The target was a bacterial protein containing a DUF4148 domain, and the sequence used may represent only one domain of it. The site was largely helical, with a short loop.

Target: MLAVASATPVLAGPDETPGIDRREQRQEERIQDGVRSGALTPREAAKLEAEQARIRAKEQAMKADGVVTRGERKELQRDLDRSSRHIAREKHDKQGR

Starting antibody Fv: VH: QVQLVQSGAEVKKPGSSVKVSCKASGGTFSKLTASWVRQAPGQGLEWMGGIITEFGLINYAQKFQGRVTITADESTSTAYMELSSLRSEDTAVYYCARVGDSGYGDSDSGFYGLEIWGQGTTVTVSS VL: QSALTQPASVSASPGQSITISCTGTSSDVGGIRYVSWYQQHPGKAPKLLIFDVNKRPSGVSHRFSGSKSGNTASLTISGLQAEDEADYYCASGIITTNAVFGTGTKVTVL

A model of the two together, with the target as the first chain:
Amino acid sequence: MLAVASATPVLAGPDETPGIDRREQRQEERIQDGVRSGALTPREAAKLEAEQARIRAKEQAMKADGVVTRGERKELQRDLDRSSRHIAREKHDKQGR
Amino acid sequence: QVQLVQSGAEVKKPGSSVKVSCKASGGTFSKLTASWVRQAPGQGLEWMGGIITEFGLINYAQKFQGRVTITADESTSTAYMELSSLRSEDTAVYYCARVGDSGYGDSDSGFYGLEIWGQGTTVTVSS
Amino acid sequence: QSALTQPASVSASPGQSITISCTGTSSDVGGIRYVSWYQQHPGKAPKLLIFDVNKRPSGVSHRFSGSKSGNTASLTISGLQAEDEADYYCASGIITTNAVFGTGTKVTVL
């Protein structure tokens, strides 16, 4: 069944974070691309993975009561923004790869 | 020489848990890393998870997510792996291993391979 | 996480050279860029032979060499000796926190 194209967007459920989930997956792929190409050393990749794990742990804690608030979503997005910049910086350094 | 010494063999019933220890000795050990790798009889090596205390990073293979817990105590230079809800297919030798100094004199060079291995801990799960 | 593919067995006579392949996909975590190789004799813990595709730890014979092309890493054992009869595993990824091992290769010295 095709979704009805209406002016009202379909909102995520109260404990669903589809936008954050997509960003998490994309950032993991960026880290793995860096490892595959050698743009990231294993140590650099491990540090970035630690940041990713902390974001996921925070997200799971926020989901524990069945609601992720707008403020909590913003906090996760800020964390992802910071991690995105770190991924880009480490891949851009190019030393010893 | 840095050595990894693991706790002794265990016989367990299905549904129980096992906790294997891995103590580092014979060198300076200010930051603890450990990987846990198991090998069922006649089978290959299977990575279970690992810990890097410097980064606060613990990660598990998806297959073991929810059943495995890896911890470390830097004050005793000991890592632990606990596997819960044991089944007969968990019968295996469990190794701890860590990166080491690979001879290049670079503190980061040890992140490239598991140079130091414990002797292994046989866990047998039977009714 | 799928295992890296290795041949189940390889055999050769003493003095010959053998090559063991280790194949991943372009989507594997870590890919083949950071590859290590391990030797395991029966009843013993694995021993690191090669790290970072082609580097040998201290004390490992230069009869062991590694290489990589695309998504395939290779371990070559030249001048095969009886003591080389063992199981061999590749591994890729960030070995301490996000690794995958190959399926393993039994090497038989004829």

Binder residues are marked VH or VL and numbered sequentially along each chain; unmarked residues are the target's. All structures and outcomes were computed, with each swap judged from a predicted interface and nothing measured.

At the start, VH Glu54 formed a salt bridge with Arg43, while VH Phe55 and VH Leu57 covered the helix from there to Ala50. VH Phe111 and VH Tyr112 met Pro42, and VL lay around Val35, Arg36 and the loop. Each variant was made from, and compared with, the incumbent, the best design so far.

With alanine in place of VH Gly113 and leucine in place of VL Ala99, the first variant was predicted to bind far more weakly. Neither original residue touched the target steadily, and the variant had no reliable pose, so contacts offered no explanation.

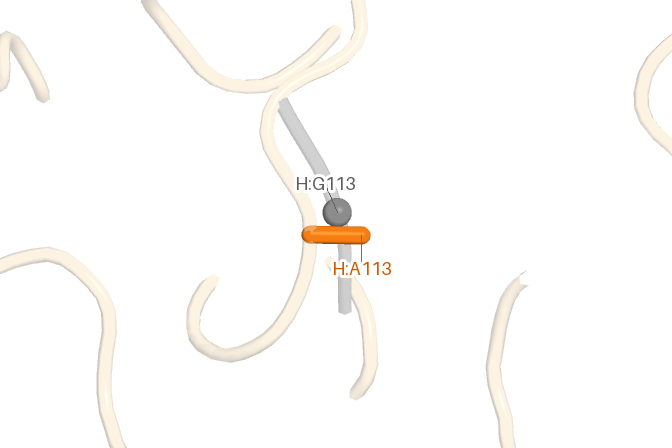
Alanine in place of VH Gly113, overlaid on the earlier pose with no target residue nearby; close-ups show old side chains gray, new ones orange and target residues blue. Dashes in these pictures mark polar contacts in a single prediction; the text goes by what most predictions agree on, which may be fewer bonds.

Aspartate in place of VH Gly100, with threonine in place of VL Ile94, was predicted to impair binding severely. VH Gly100 had no steady contact, but VL Ile94 had rested on Val35 and Ala45, a nonpolar patch that may suit a smaller, polar threonine poorly. No dependable pose emerged.

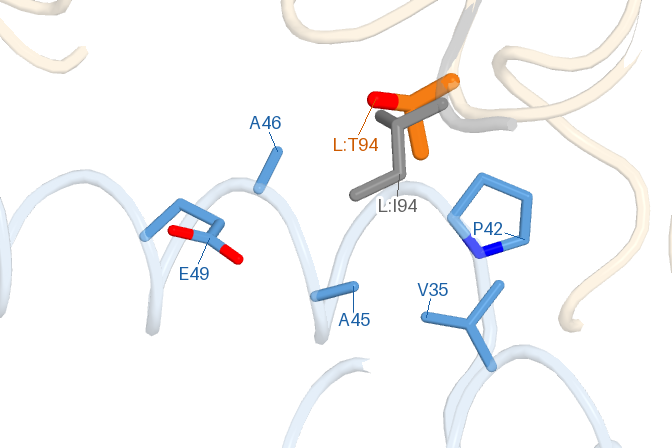
Threonine in place of VL Ile94, overlaid on the earlier pose near Val35 and Ala45.

Asparagine in place of VH Lys31, aspartate in place of VH Gly56 and tyrosine in place of VH Leu57 were together predicted to improve binding greatly. VH position 31 still made no steady contact, and the new aspartate just reached Arg54. The leucine had covered Ala46, Glu49 and Ala50; the tyrosine lay farther along, on Glu49, Ala50 and Ala53. Alanines leave a helix face open to a flat ring, a plausible but unisolated source of the gain. This variant became the incumbent.

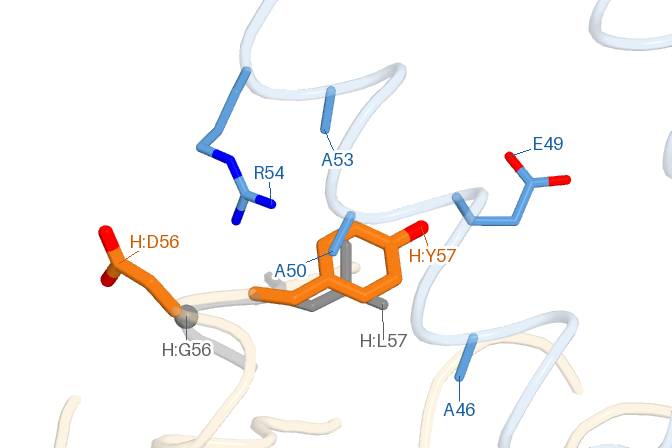
Tyrosine in place of VH Leu57 and aspartate in place of VH Gly56, beside Glu49, Ala50, Ala53 and Arg54.

The next variant, with aspartate in place of VH Phe55, tryptophan in place of VH Phe111 and phenylalanine in place of VH Tyr112, was expected to be a much weaker binder. VH Phe55 had lain across Arg43, Ala46 and Lys47, with a backbone hydrogen bond to Arg54. In a different pose, the aspartate kept only Lys47, now through a salt bridge. Both new rings still met Pro42, so the lost nonpolar cover at VH position 55 may have mattered most.

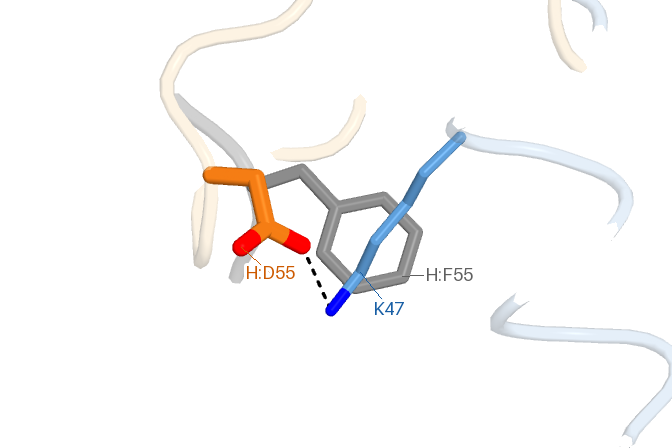
Aspartate in place of VH Phe55, beside Lys47, with the old binder overlaid on the new pose.

Phenylalanine in place of both VH Ile52 and VH Tyr57, with aspartate in place of VL Tyr34, made the modelled interface deteriorate sharply, leaving no reliable pose. VH Ile52 had only grazed Ala46, but VL Tyr34 had covered Val35, Thr41 and Pro42 and hydrogen-bonded to the Leu40 backbone. A short, charged aspartate could hardly do the same, although any of the swaps might have contributed.

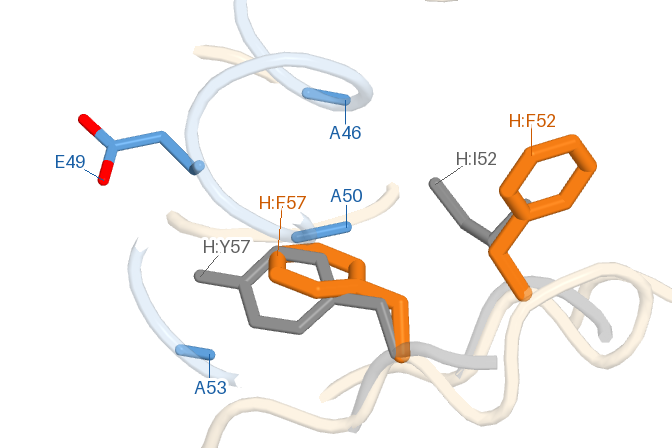
Phenylalanine in place of VH Tyr57 and VH Ile52, overlaid on the earlier pose near Ala46, Glu49, Ala50 and Ala53.

Aspartate in place of VH Phe55, now paired with phenylalanine in place of VL Tyr34, was predicted to weaken binding greatly. The pair removed the ring lying over Ala46 and the hydroxyl that probably bonded to the Leu40 backbone. No pose could be trusted, and the two losses could not be separated.

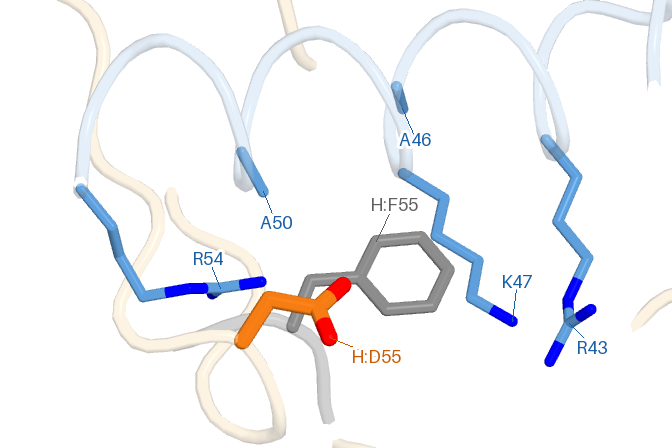
Aspartate in place of VH Phe55, overlaid on the earlier pose near Arg43, Ala46 and Lys47.

A variant carrying phenylalanine in place of VH Tyr112, alanine in place of VL Gly30 and tyrosine in place of VL Arg33 was predicted to bind much more weakly. The pose shifted: VL position 33 moved from Val35 to Gln32, the alanine met Glu28, and the phenylalanine only brushed Pro42 and Val35. VH Phe55 lost Arg43 and Arg54, suggesting that the disturbance spread across the interface.

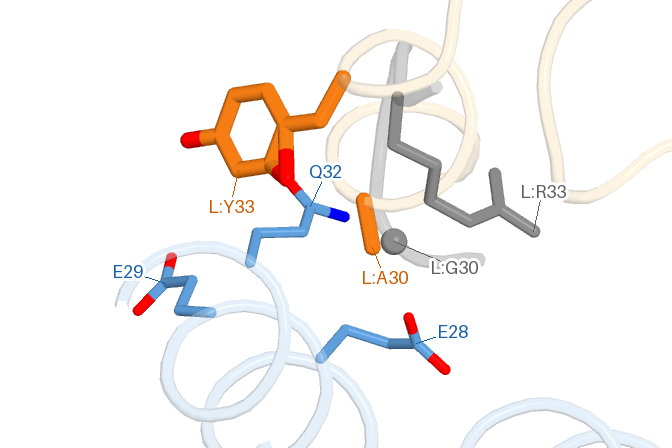
Tyrosine in place of VL Arg33 and alanine in place of VL Gly30, near Glu28 and Gln32, with the old binder overlaid on the new pose.

With isoleucine in place of VH Tyr57, aspartate in place of VH Phe111 and phenylalanine in place of VL Gly30, the modelled interface deteriorated greatly and no credible pose remained. The rings on the Ala50 patch and on Pro42 and Arg43 were gone, and new bulk near Gln32 and Arg36 may have added crowding.

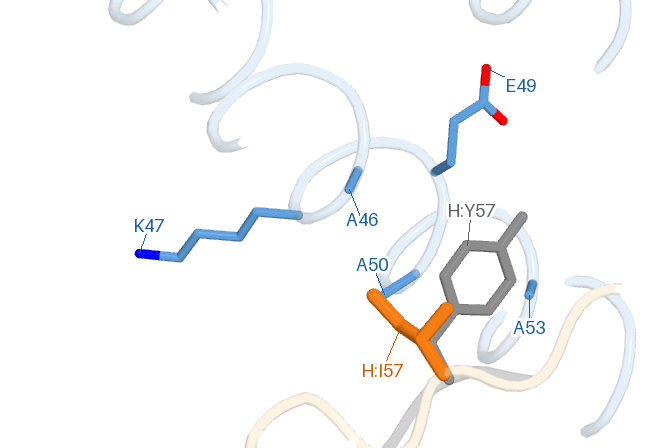
Isoleucine in place of VH Tyr57, overlaid on the earlier pose near Glu49, Ala50 and Ala53.

Threonine in place of VH Glu54 and tryptophan in place of VL Thr97 were predicted to impair binding heavily. The salt bridge from VH position 54 to Arg43 vanished and the pose shifted. The tryptophan lay against Ala46 and Glu49, where its predecessor had only skimmed Ala46, but the added contact apparently did not compensate.

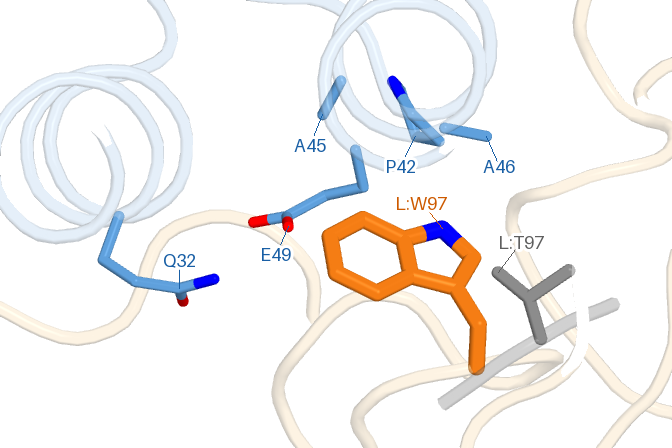
Tryptophan in place of VL Thr97, beside Ala46 and Glu49.

Alanine in place of VH Gly113, this time with alanine in place of VL Val29, gave a variant predicted to bind more tightly. VH position 113 still had no steady contact, and VL position 29 eased away from Gln32. Elsewhere, VL Arg33 gained Gly38 and VL Ile94 gained Ala46, so the loops may have settled more closely. This became the incumbent, and it cast suspicion on VL Leu99 in the first variant, although the backgrounds differed.

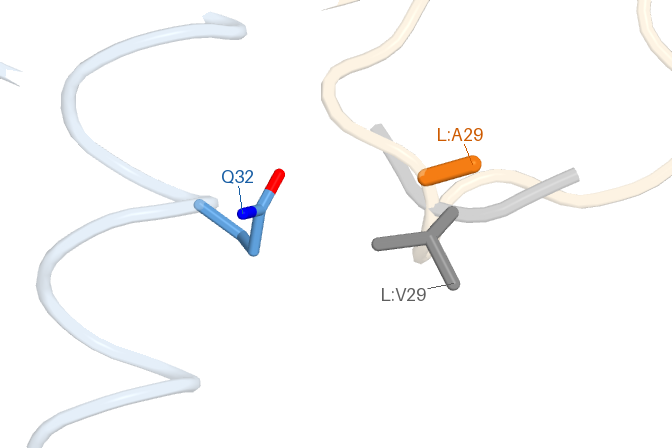
Alanine in place of VL Val29, beside Gln32.

Leucine in place of VH Tyr57, valine in place of VL Ala29 and isoleucine in place of VL Thr97 were expected to make a far weaker binder. The leucine held only Ala50, giving up Glu49 and Ala53, and the valine made no steady contact. The isoleucine reached Glu49, but seemingly could not replace the ring's coverage.

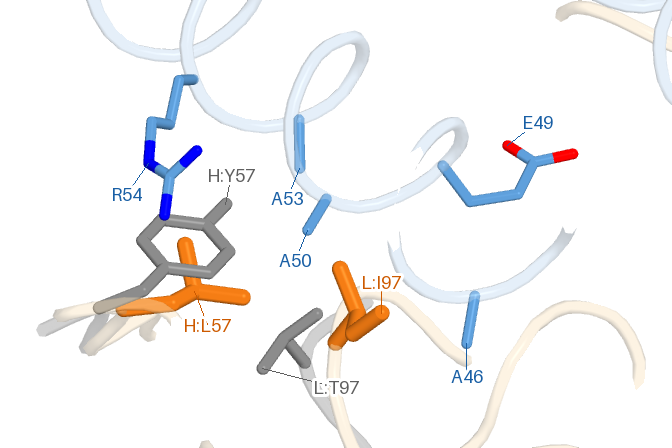
Leucine in place of VH Tyr57 and isoleucine in place of VL Thr97, near Glu49, Ala50 and Ala53, with the old binder overlaid on the new pose.

Valine in place of both VH Tyr57 and VH Asp108 was predicted to impair binding severely. VH position 57 again kept only Ala50. VH Asp108 had formed a salt bridge with Arg43 in the incumbent, whereas valine made no steady contact. The pose shifted, and although VL Arg33 paired with Glu28, VH Phe55 lost Ala46 and VH Phe111 lost Pro42.

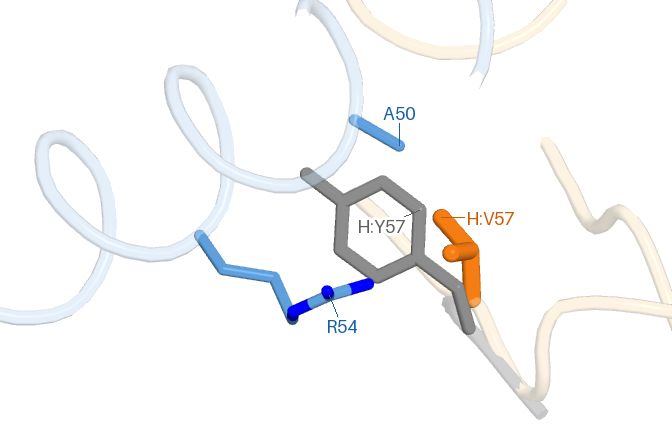
Valine in place of VH Tyr57, near Ala50 and Arg54, with the old binder overlaid on the new pose.

Given glutamate in place of VH Tyr112 and leucine in place of VL Gly31, the antibody was predicted to bind far more weakly. Both positions kept their neighbors, Pro42 and Arg36 respectively, but a carboxylate is probably a poorer partner for proline than an aromatic ring. VH Asp108 also stopped resting against Arg43, and VL Gly30 lost its backbone hydrogen bond to Gln32.

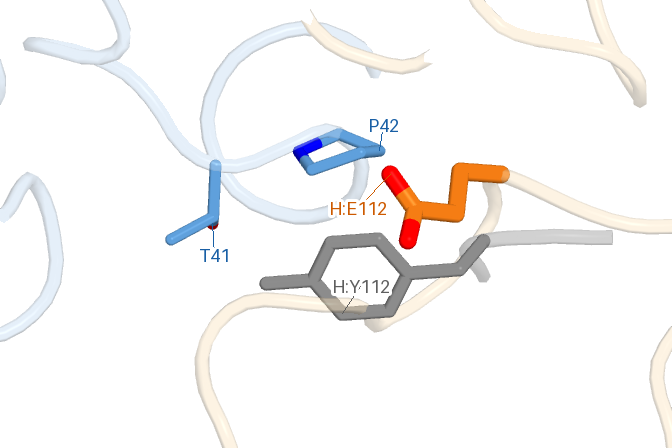
Glutamate in place of VH Tyr112, beside Thr41 and Pro42.

Phenylalanine in place of VH Tyr57, with tryptophan in place of VH Asp108, was expected to yield a weaker binder. In a different pose, the phenylalanine held Ala50 and Ala53 and exchanged Glu49 for Arg54. The tryptophan gave up the Arg43 salt bridge and merely brushed Pro42. Keeping a ring may explain why the decline was milder than with the double valine swap.

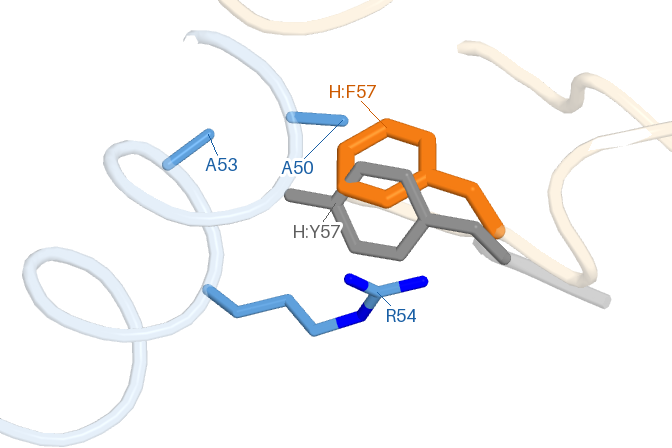
Phenylalanine in place of VH Tyr57, near Ala50, Ala53 and Arg54, with the old binder overlaid on the new pose.

With leucine in place of VH Tyr57, glycine in place of VH Ala113 and valine in place of VL Ala29, all starting residues, the modelled interface deteriorated sharply. The leucine missed Ala53, while the other two made little or no contact. VH Phe55 lost Arg43 and Arg54, and VH Asp108 sat less closely on Arg43. The retained VH Asn31 and VH Asp56 evidently could not sustain the gains alone.

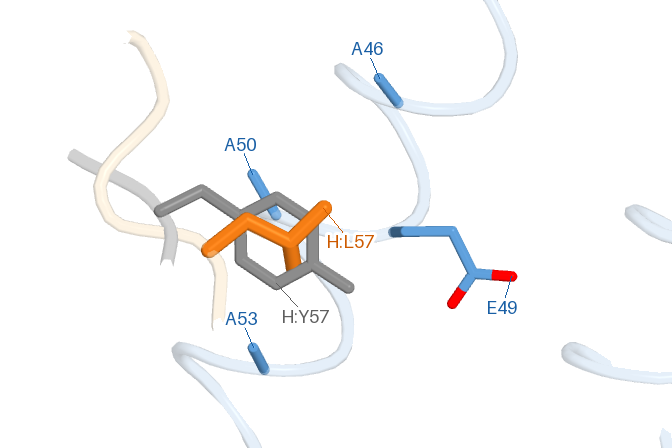
Leucine in place of VH Tyr57, beside Glu49, Ala50 and Ala53.

Tyrosine in place of VH Phe111, glycine in place of VL Ser27 and aspartate in place of VL Gly31 were predicted to weaken binding greatly. The tyrosine kept Pro42 and Arg43 but lost Ala46. VL position 27 lost its faint contact with Arg36, while the aspartate formed a salt bridge there. VL Gly30 lost its bond to Gln32 and VL Ile94 left Ala46, losses that may have outweighed the new charge pair.

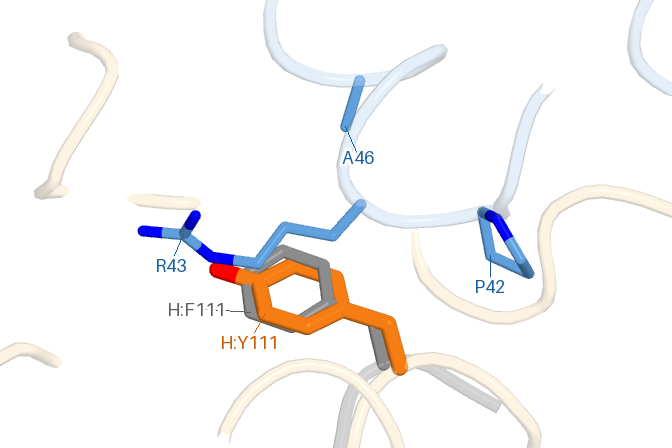
Tyrosine in place of VH Phe111, beside Pro42, Arg43 and Ala46.

The best design overall therefore carried VH Asn31, VH Asp56, VH Tyr57, VH Ala113 and VL Ala29. Its interface was modelled with confidence, and it was predicted to bind far more tightly than the starting antibody.

Final sequence: VH: QVQLVQSGAEVKKPGSSVKVSCKASGGTFSNLTASWVRQAPGQGLEWMGGIITEFDYINYAQKFQGRVTITADESTSTAYMELSSLRSEDTAVYYCARVGDSGYGDSDSGFYALEIWGQGTTVTVSS VL: QSALTQPASVSASPGQSITISCTGTSSDAGGIRYVSWYQQHPGKAPKLLIFDVNKRPSGVSHRFSGSKSGNTASLTISGLQAEDEADYYCASGIITTNAVFGTGTKVTVL

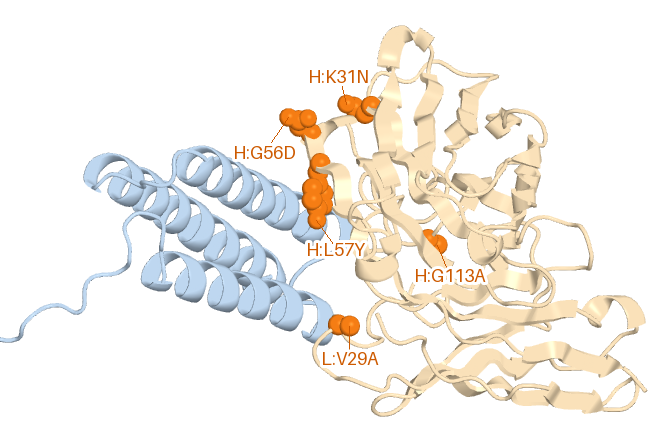
The final complex, with the target pale blue, the binder pale orange and side chains that differ from the start as orange spheres.

Since swaps always came in groups, the preferences at single positions remained inferences. The predictions favored aromatic cover along the helix: VH Tyr57 over Glu49, Ala50 and Ala53, VH Phe55 over Arg43, Ala46 and Lys47, and VH Phe111 and VH Tyr112 on Pro42. They favored acidic VH Glu54 and VH Asp108 against Arg43, nonpolar VL Ile94 on Ala45 and Ala46, and VL Tyr34 bonded to the Leu40 backbone. Near Gln32, Arg36 and Gly38, they favored small residues at VL positions 29 to 31, alongside VL Arg33. They disfavored replacing the rings with acids or aliphatic side chains, removing either partner of Arg43, and gaining a peripheral contact at the expense of the central ones.